Replacing residues in an antibody Fv against an MJ0042 family protein

The target was an MJ0042 family finger-like domain-containing protein from Actinomycetes, possibly a single domain of it.

Target sequence (residues written without a prefix): MDPTGDNPTRDPVAHGYQEAYQDGNALAGPLAEIFAVDVTAAVSRCAHCRSEGPVAGLRVYGRATALVARCPHCDGVVLRLVRAPDTAWLDMSGSLALAVPLGRA

Starting Fv (heavy chain H: and light chain L:, each numbered sequentially): VH: EVQLQESGPSLVKPSQTLSLTCSVTGDSITRNKWNWIRKFPGNKLEYMGYIDEYGDTFYNPSLESRISITRDTSKNQYYLQLNSVTTEDTATYFCARFDYRDLSLYWGQGTTLTVSS VL: QAVVTQESALTTSPGETVTLTCRSSTGAVTERNGANWVQEKPDHLFTGLIGGTSNRMPGVPARFSGSLIGDKAALTITGAQTEDEAIYFCALKYDGQWVFGGGTKLTVL

Predicted structure:
């Protein structure tokens, strides 16, 4: 797969047969492959409606290789994660900012 | 001032596929959530599904085996297909935008489709 | 599946205040249900009135307002007019999909 010519963060994800969602803690494992810190406690600001809340509070839809995290206020996509065998593609365009707690001692 | 206009045939025979187009002006279909909703005789409204700003879809479980929602971003149009129709699919079909900013449904004009032999 | 219930019919007079309600079978209606109100006039003319419980949509007359009253979503028409005679549907959002009430036929005599 040529990642420069085929960005799977833009490929459709069918939520498919099931509407049920998980809370944003479902992102902990997948995001740990990308970030050294636990970002599920980070506060995200929705680019659509400006609502703020922890990543753990997002509504997560989809299958293990393609996850869509939606704002609990407006349903807009805040984070979209597509996992290929050797590459994870994280679309954060629906997030204006992430406030990540720094765990310094 | 978003405007949505449904188009397609007004009559479909049983067992065929219903196909409708929603043409959108005043907003890009790469923003917000784009829905299909139908109204049966007798004022019963049924939510059918959406296609969102990424092209991701959701389908009402009661329709899951028969429904497909797709889009063409270059034409700013999205589409409904419903396979294997019966007379129970006779309804007025609406496309509708759900706007993430004001949390509101913006409705198309509606198109009445009859399934009859 | 959730059931959304509305009054089947209400009658009012020009100048009067009338309130239509929208009840959820799953419990109290909250802001998360994002109540929407839509007016239907003849030939399936749907006009959105209220979104997000209380947000009046562009171009909608100020006499229309949305709120939560007790456990229900409500549409209030303050100073009803003869052209407000229509069917009014409410829609509540559950898990990313909309459930509609059966509609209230408002008669303005």

Nothing was measured in a lab, and every structure and outcome here is a model's prediction.

Round 1. With H:Y50T in CDR-H2 and L:G96R in CDR-L3, the Fv was far less likely to bind, by the model. H:Y50 had rested against and hydrogen-bonded to R70, on a target strand, while L:G96 had only grazed Y61 and D75. Threonine probably could not cover R70 as a ring did, but the variant had no reliable pose, and the two effects could not be separated. The starting design remained the current lead.

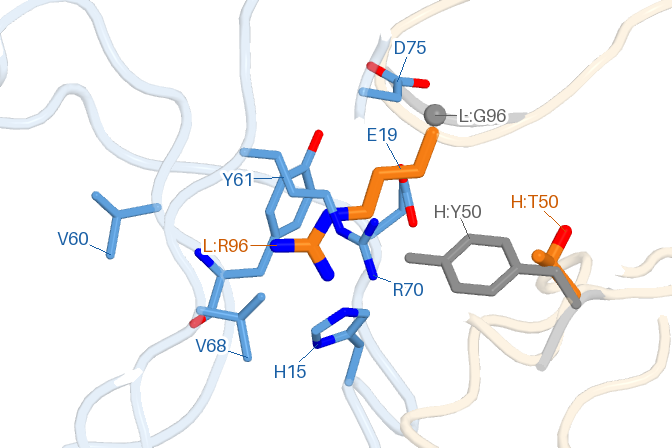
L:G96R and H:Y50T are laid onto the earlier pose near Y61, R70 and D75, with old side chains gray, new ones orange and target residues blue. Throughout, dashed lines are the polar contacts of just the one model drawn; the description keeps to bonds found in a majority of the models.

Round 2. H:D52G and H:Y54K in CDR-H2, together with L:D95Y in CDR-L3, made predicted binding far less likely. H:D52 had formed a salt bridge with R70, and L:D95 had lain against Y21. H:Y54 had covered V77 and R80 while hydrogen-bonding to D91 and S93. Glycine removed a charge partner and lysine put a positive charge where R80 was close by, either of which might explain why no dependable complex emerged.

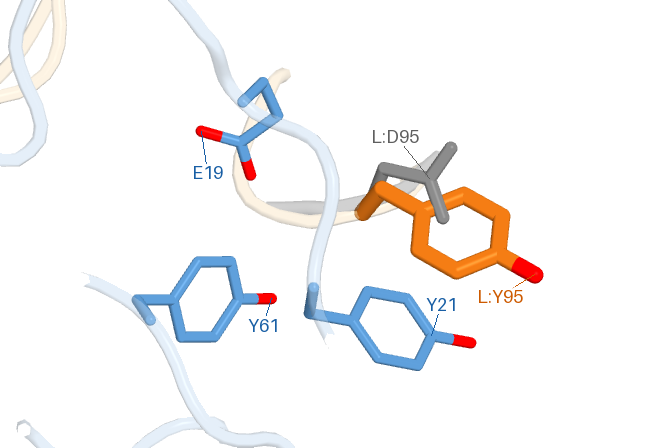
L:D95Y is overlaid on the earlier pose beside E19, Y21 and Y61.

Round 3. The model rated H:Y50L, paired with H:F98V in CDR-H3, far less likely to bind and could not place the variant with confidence. Both replacements exchanged a ring for a smaller aliphatic group. H:F98 had hardly reached C74, whereas H:Y50 had engaged R70 directly. Together with round 1, this suggested that arginine's flat, charged end was better served by an aromatic neighbour.

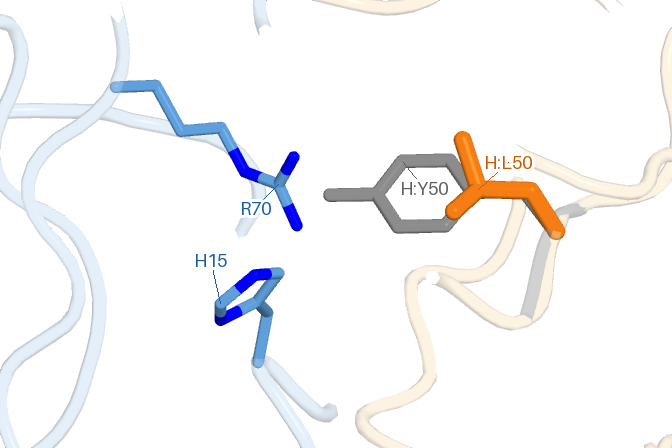
H:Y50L is overlaid on the earlier pose near H15 and R70.

Round 4. H:K33R in CDR-H1 and H:D56Y in CDR-H2 gave an Fv more likely to bind, by the model. H:R33 kept the salt bridge to D75 and added a hydrogen bond to its backbone, though it still sat near the like-charged R70. H:Y56 gave up contact with V13 and a salt bridge to R80, instead lying against D11 and V68 and hydrogen-bonding to R80. These gains apparently outweighed the losses, which included H:Y50's hold on R70. Both replacements entered the current lead.

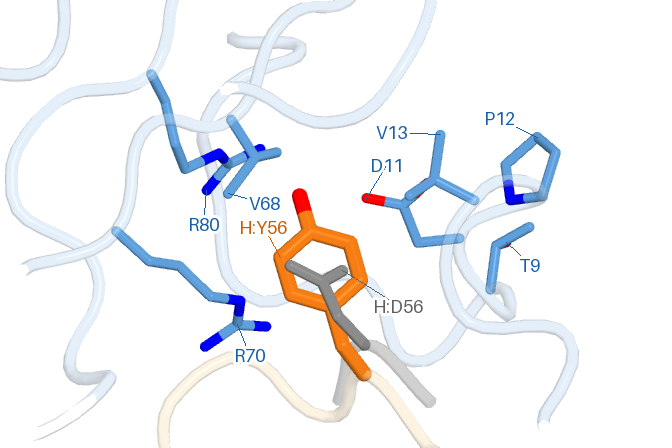
H:D56Y is shown with D11, V13, V68 and R80.

Round 5. Combining H:Y50F and H:Y59F in CDR-H2 with L:G96R made binding more likely in the model. H:Y50 had by now been hydrogen-bonding to E19, and its replacement merely brushed R70. H:F59 lost the contact with R10. The visible gains lay in the light chain, where L:R96 reached Y61 and the backbone of Q18, and L:D95 acquired a hydrogen bond to Y61. Arginine's long reach plausibly helped, and its presence here cast more suspicion on H:Y50T in round 1. All three were carried forward.

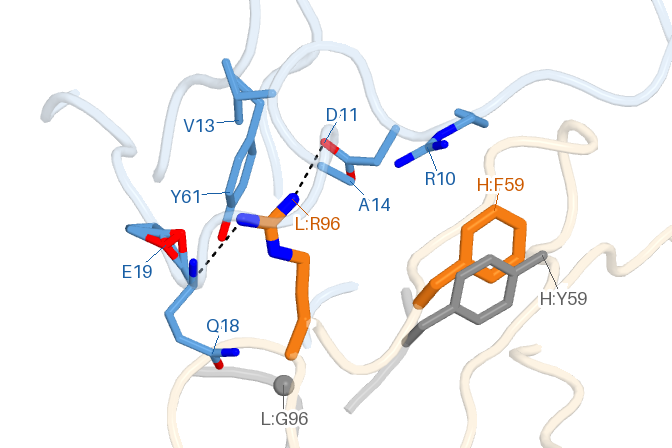
L:G96R and H:Y59F are shown with R10, Q18, E19 and Y61.

Round 6. H:R33H with H:F98L was far less likely to bind than the current lead, by the model, and yielded no trustworthy pose. H:R33 had been salt-bridged to D75, while H:F98 still only skimmed C74. Histidine is shorter than arginine and mostly uncharged, but the loss of the H:F98 ring, which might have supported the loops around it, was an equally possible cause.

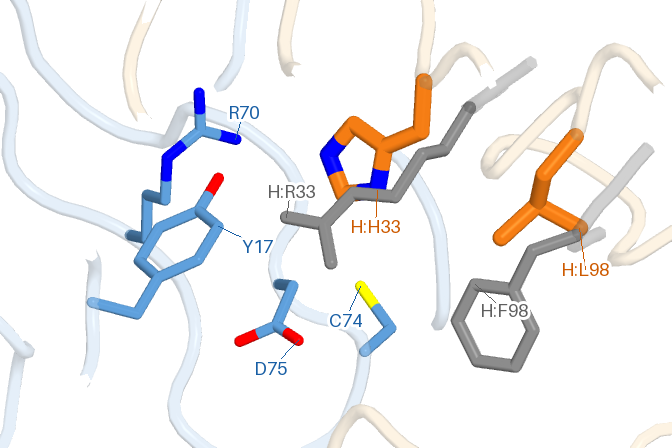
H:R33H and H:F98L are shown near R70, C74 and D75.

Round 7. H:F50Y, H:Y56D and H:F59Y restored three starting residues, and the predicted likelihood of binding fell steeply. The restored hydroxyls at H:50 and H:59 found no steady partners. H:D56 recovered its salt bridge to R80 but lacked the tyrosine's broad contact with P12, V68 and V77. The Fv also shifted, and L:R96 lost its bond to the Q18 backbone. A charge pair seemed a poor exchange for covering that largely nonpolar patch.

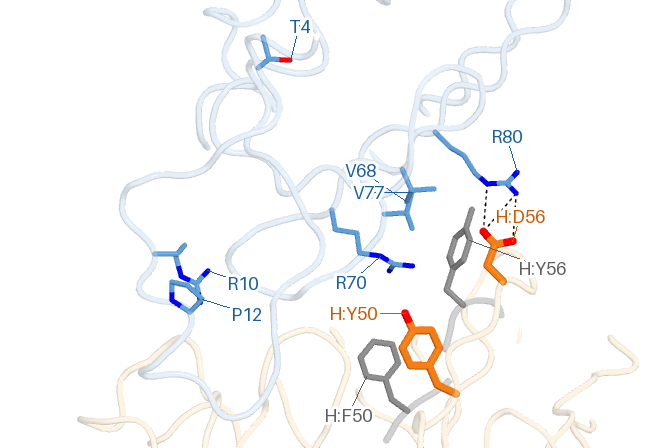
H:Y56D and H:F50Y are shown with P12, V68, R70, V77 and R80.

Round 8. H:T57W in CDR-H2, H:Y100L in CDR-H3 and L:D95Q left the Fv far less likely to bind, according to the model. H:Y100 had spread across H48, C74, D75 and G76. L:D95 had paired with R59 and hydrogen-bonded to Y61, while H:T57 had just grazed A14. A smaller contact surface, a lost charge or an oversized tryptophan could each have been responsible, and there was no settled pose to distinguish them.

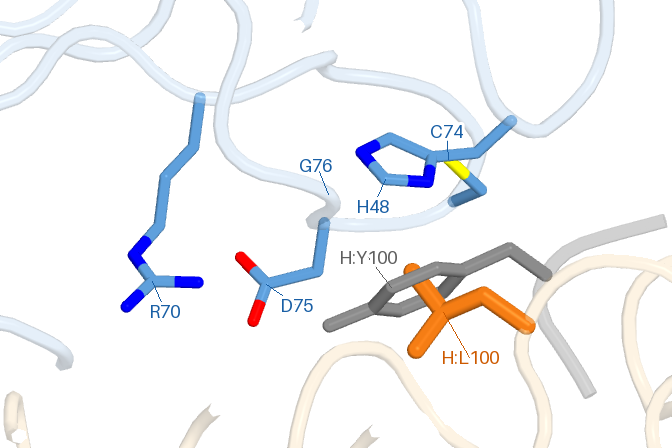
H:Y100L is shown with H48, C74, D75 and G76.

Round 9. After H:D52S, H:F59L and the CDR-L3 replacement L:K93F, the model judged binding far less likely and found no convincing arrangement. H:F59 had lacked a steady target contact, but H:D52 had been salt-bridged to R70 and L:K93 to D75. Removing both pairs probably left those target charges poorly compensated.

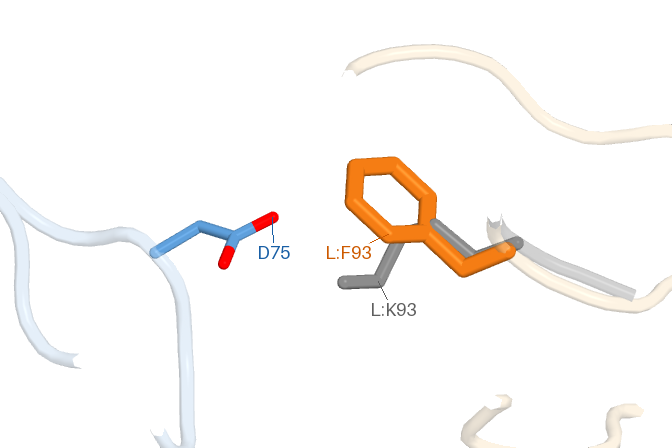
L:K93F is overlaid on the earlier pose next to D75.

Round 10. The set H:Y54F, H:T57I and H:Y100L also came out far less likely to bind in the model. H:F54 still covered V77 and R80 but had no hydroxyl for S93. H:L100 kept H48 and G76 while losing C74 and D75, and H:I57 picked up V13. Elsewhere, the L:K93 salt bridge broke and L:D95 came close to the like-charged D75. Seemingly conservative changes had thus disturbed both chains' contacts, and the current lead stayed.

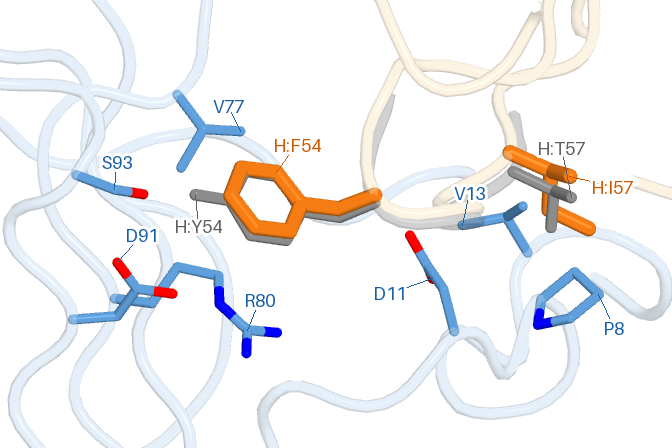
H:Y54F and H:T57I are shown with V13, V77, R80 and S93.

Round 11. H:Y56D, alongside L:R32Y in CDR-L1, was less likely to bind, by the model. H:D56 again paired with R80, but it left V68 and V77 and sat near the negative D11. L:Y32 kept contact with P72 and removed a repulsion with R59, at the cost of a bond to the P72 backbone. As in round 7, L:R96 let go of Q18. The repeat pointed toward tyrosine at H:56, although that replacement was never tested alone.

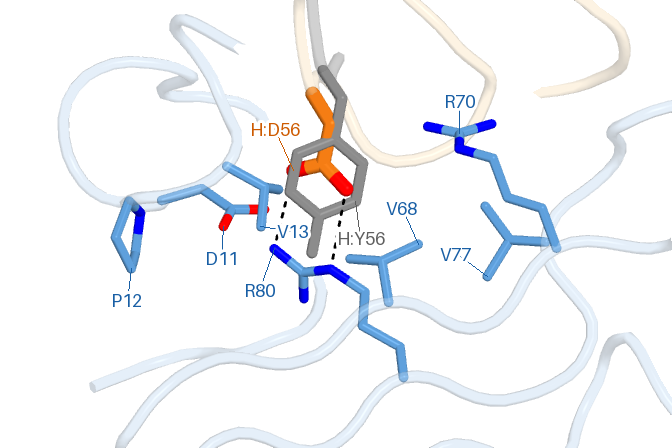
H:Y56D is shown with D11, V13, V68, V77 and R80.

Round 12. H:G55S in CDR-H2 plus L:R32M left the predicted likelihood of binding about unchanged. H:S55 made a hydrogen bond to D6, where glycine had only brushed P8. L:M32 stayed against P72, shedding both the repulsion with R59 and the backbone hydrogen bond. Gains and losses may have cancelled, and the current lead was retained.

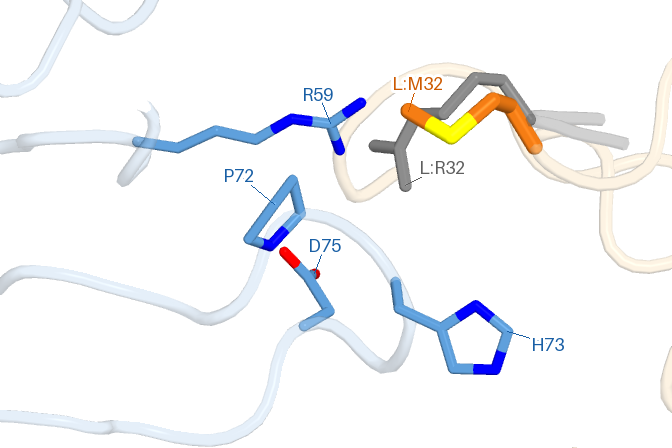
L:R32M is shown with R59, P72, H73 and D75.

Round 13. Adding H:R33L to the same pair, H:G55S and L:R32M, produced an Fv more likely to bind than the current lead, by the model. Comparison with round 12 credited the leucine, at least in this background. It gave up the D75 salt bridge and only lightly touched R70, C74 and D75, but it removed a positive charge beside R70. In a shifted pose, H:F50 settled against R70, H:Y54 bonded to D91, H:T57 bonded through its backbone to Q18, and L:M32 reached H73, while H:E53 left V77. Relieving repulsion may have allowed this fit, although round 6 suggested that shedding the charge was no guarantee. All three were kept.

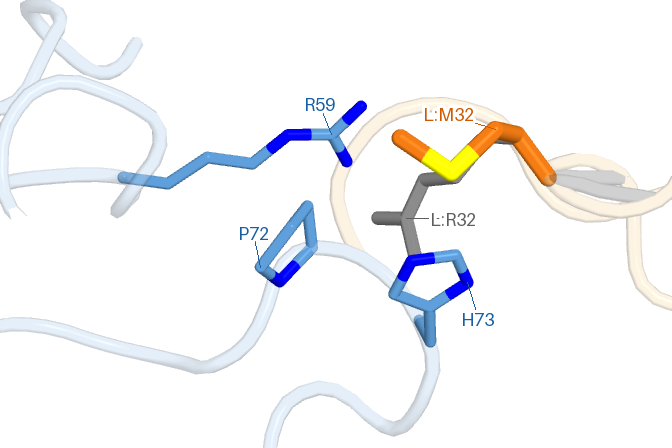
L:R32M is shown with R59, P72 and H73, with the old binder laid onto the new pose.

Round 14. With H:F50M and the CDR-H3 replacements H:F98Y and H:R101L, modelled binding became less likely. Phenylalanines H:F50 and H:F98 had pressed against R70 and C74, respectively, and their successors made only glancing contact. Hydrogen bonds from H:T57 to Q18 and from L:K93 to H73 also disappeared. H:L101 ended a repulsion with R50 and brushed H48 and C49, but any benefit was apparently outweighed.

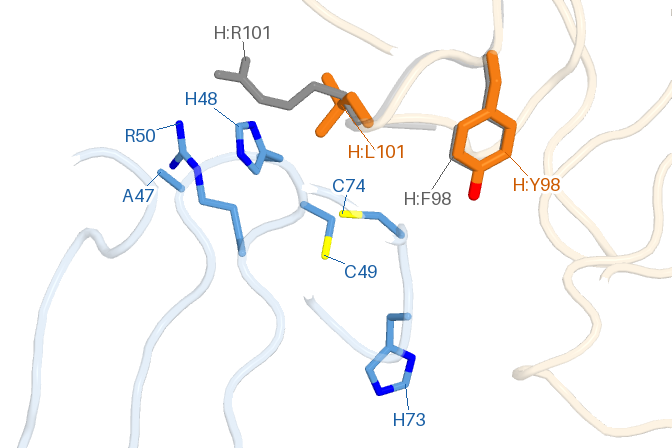
H:R101L and H:F98Y are shown with H48, C49, R50, H73 and C74.

Round 15. H:Y54R, H:Y56K and H:Y100R turned three tyrosines into cations, and the model found the result far less likely to bind, with no reliable pose. H:Y54 and H:Y56 had both lain against R80, and H:Y100 had covered H48, C74 and G76. The replacements probably sacrificed broad ring contacts while bringing repulsion to an arginine-rich surface.

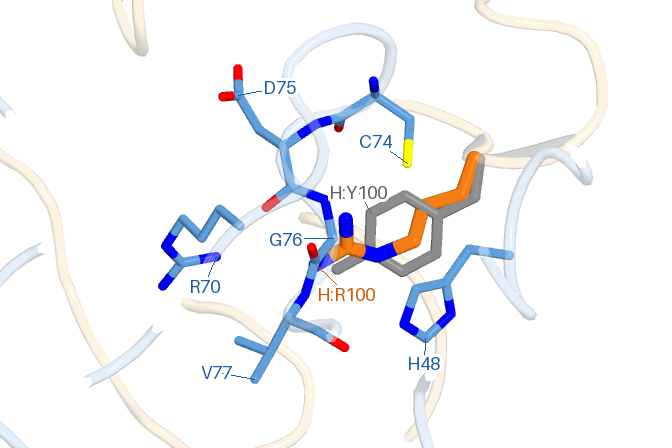
H:Y100R is overlaid on the earlier pose near H48, R70, C74 and G76.

The best design overall came from round 13. By the model, it was far more likely to bind than the start and had a confidently predicted interface. It carried H:K33L, H:Y50F, H:G55S, H:D56Y, H:Y59F, L:R32M and L:G96R.

Final sequence: VH: EVQLQESGPSLVKPSQTLSLTCSVTGDSITRNLWNWIRKFPGNKLEYMGFIDEYSYTFFNPSLESRISITRDTSKNQYYLQLNSVTTEDTATYFCARFDYRDLSLYWGQGTTLTVSS VL: QAVVTQESALTTSPGETVTLTCRSSTGAVTEMNGANWVQEKPDHLFTGLIGGTSNRMPGVPARFSGSLIGDKAALTITGAQTEDEAIYFCALKYDRQWVFGGGTKLTVL

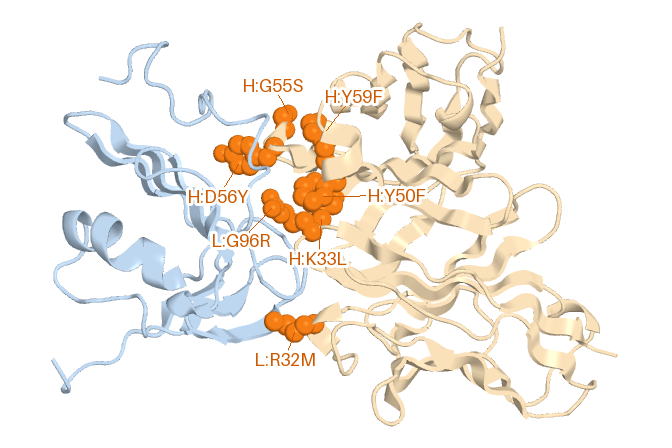
The final complex is shown with the target pale blue, the binder pale orange and the side chains that differ from the start as orange spheres.

Against this target, the predictions favored aromatic rings over its arginines and nearby nonpolar surface. These were H:F50 on R70, H:Y54 on V77 and R80, and H:Y56 on Y17, V68 and R80, with the tyrosine hydroxyls supplying hydrogen bonds. H:F98 and H:Y100 covered the loop around C74, and L:M32 covered P72 and H73. The favored charges had specific roles: H:D52 paired with R70, L:K93 paired with D75, and L:R96 reached Y61 and the backbone of Y17 and E19, with L:D95 also bonding to Y61.

Because replacements came in groups, most of these preferences remained inferences, with leucine at H:33 the best isolated. The predictions argued against exchanging the interface rings for aliphatic or charged side chains, removing the partners of R70 and D75 at H:52 and L:93, and placing positive charge beside R70 or R80.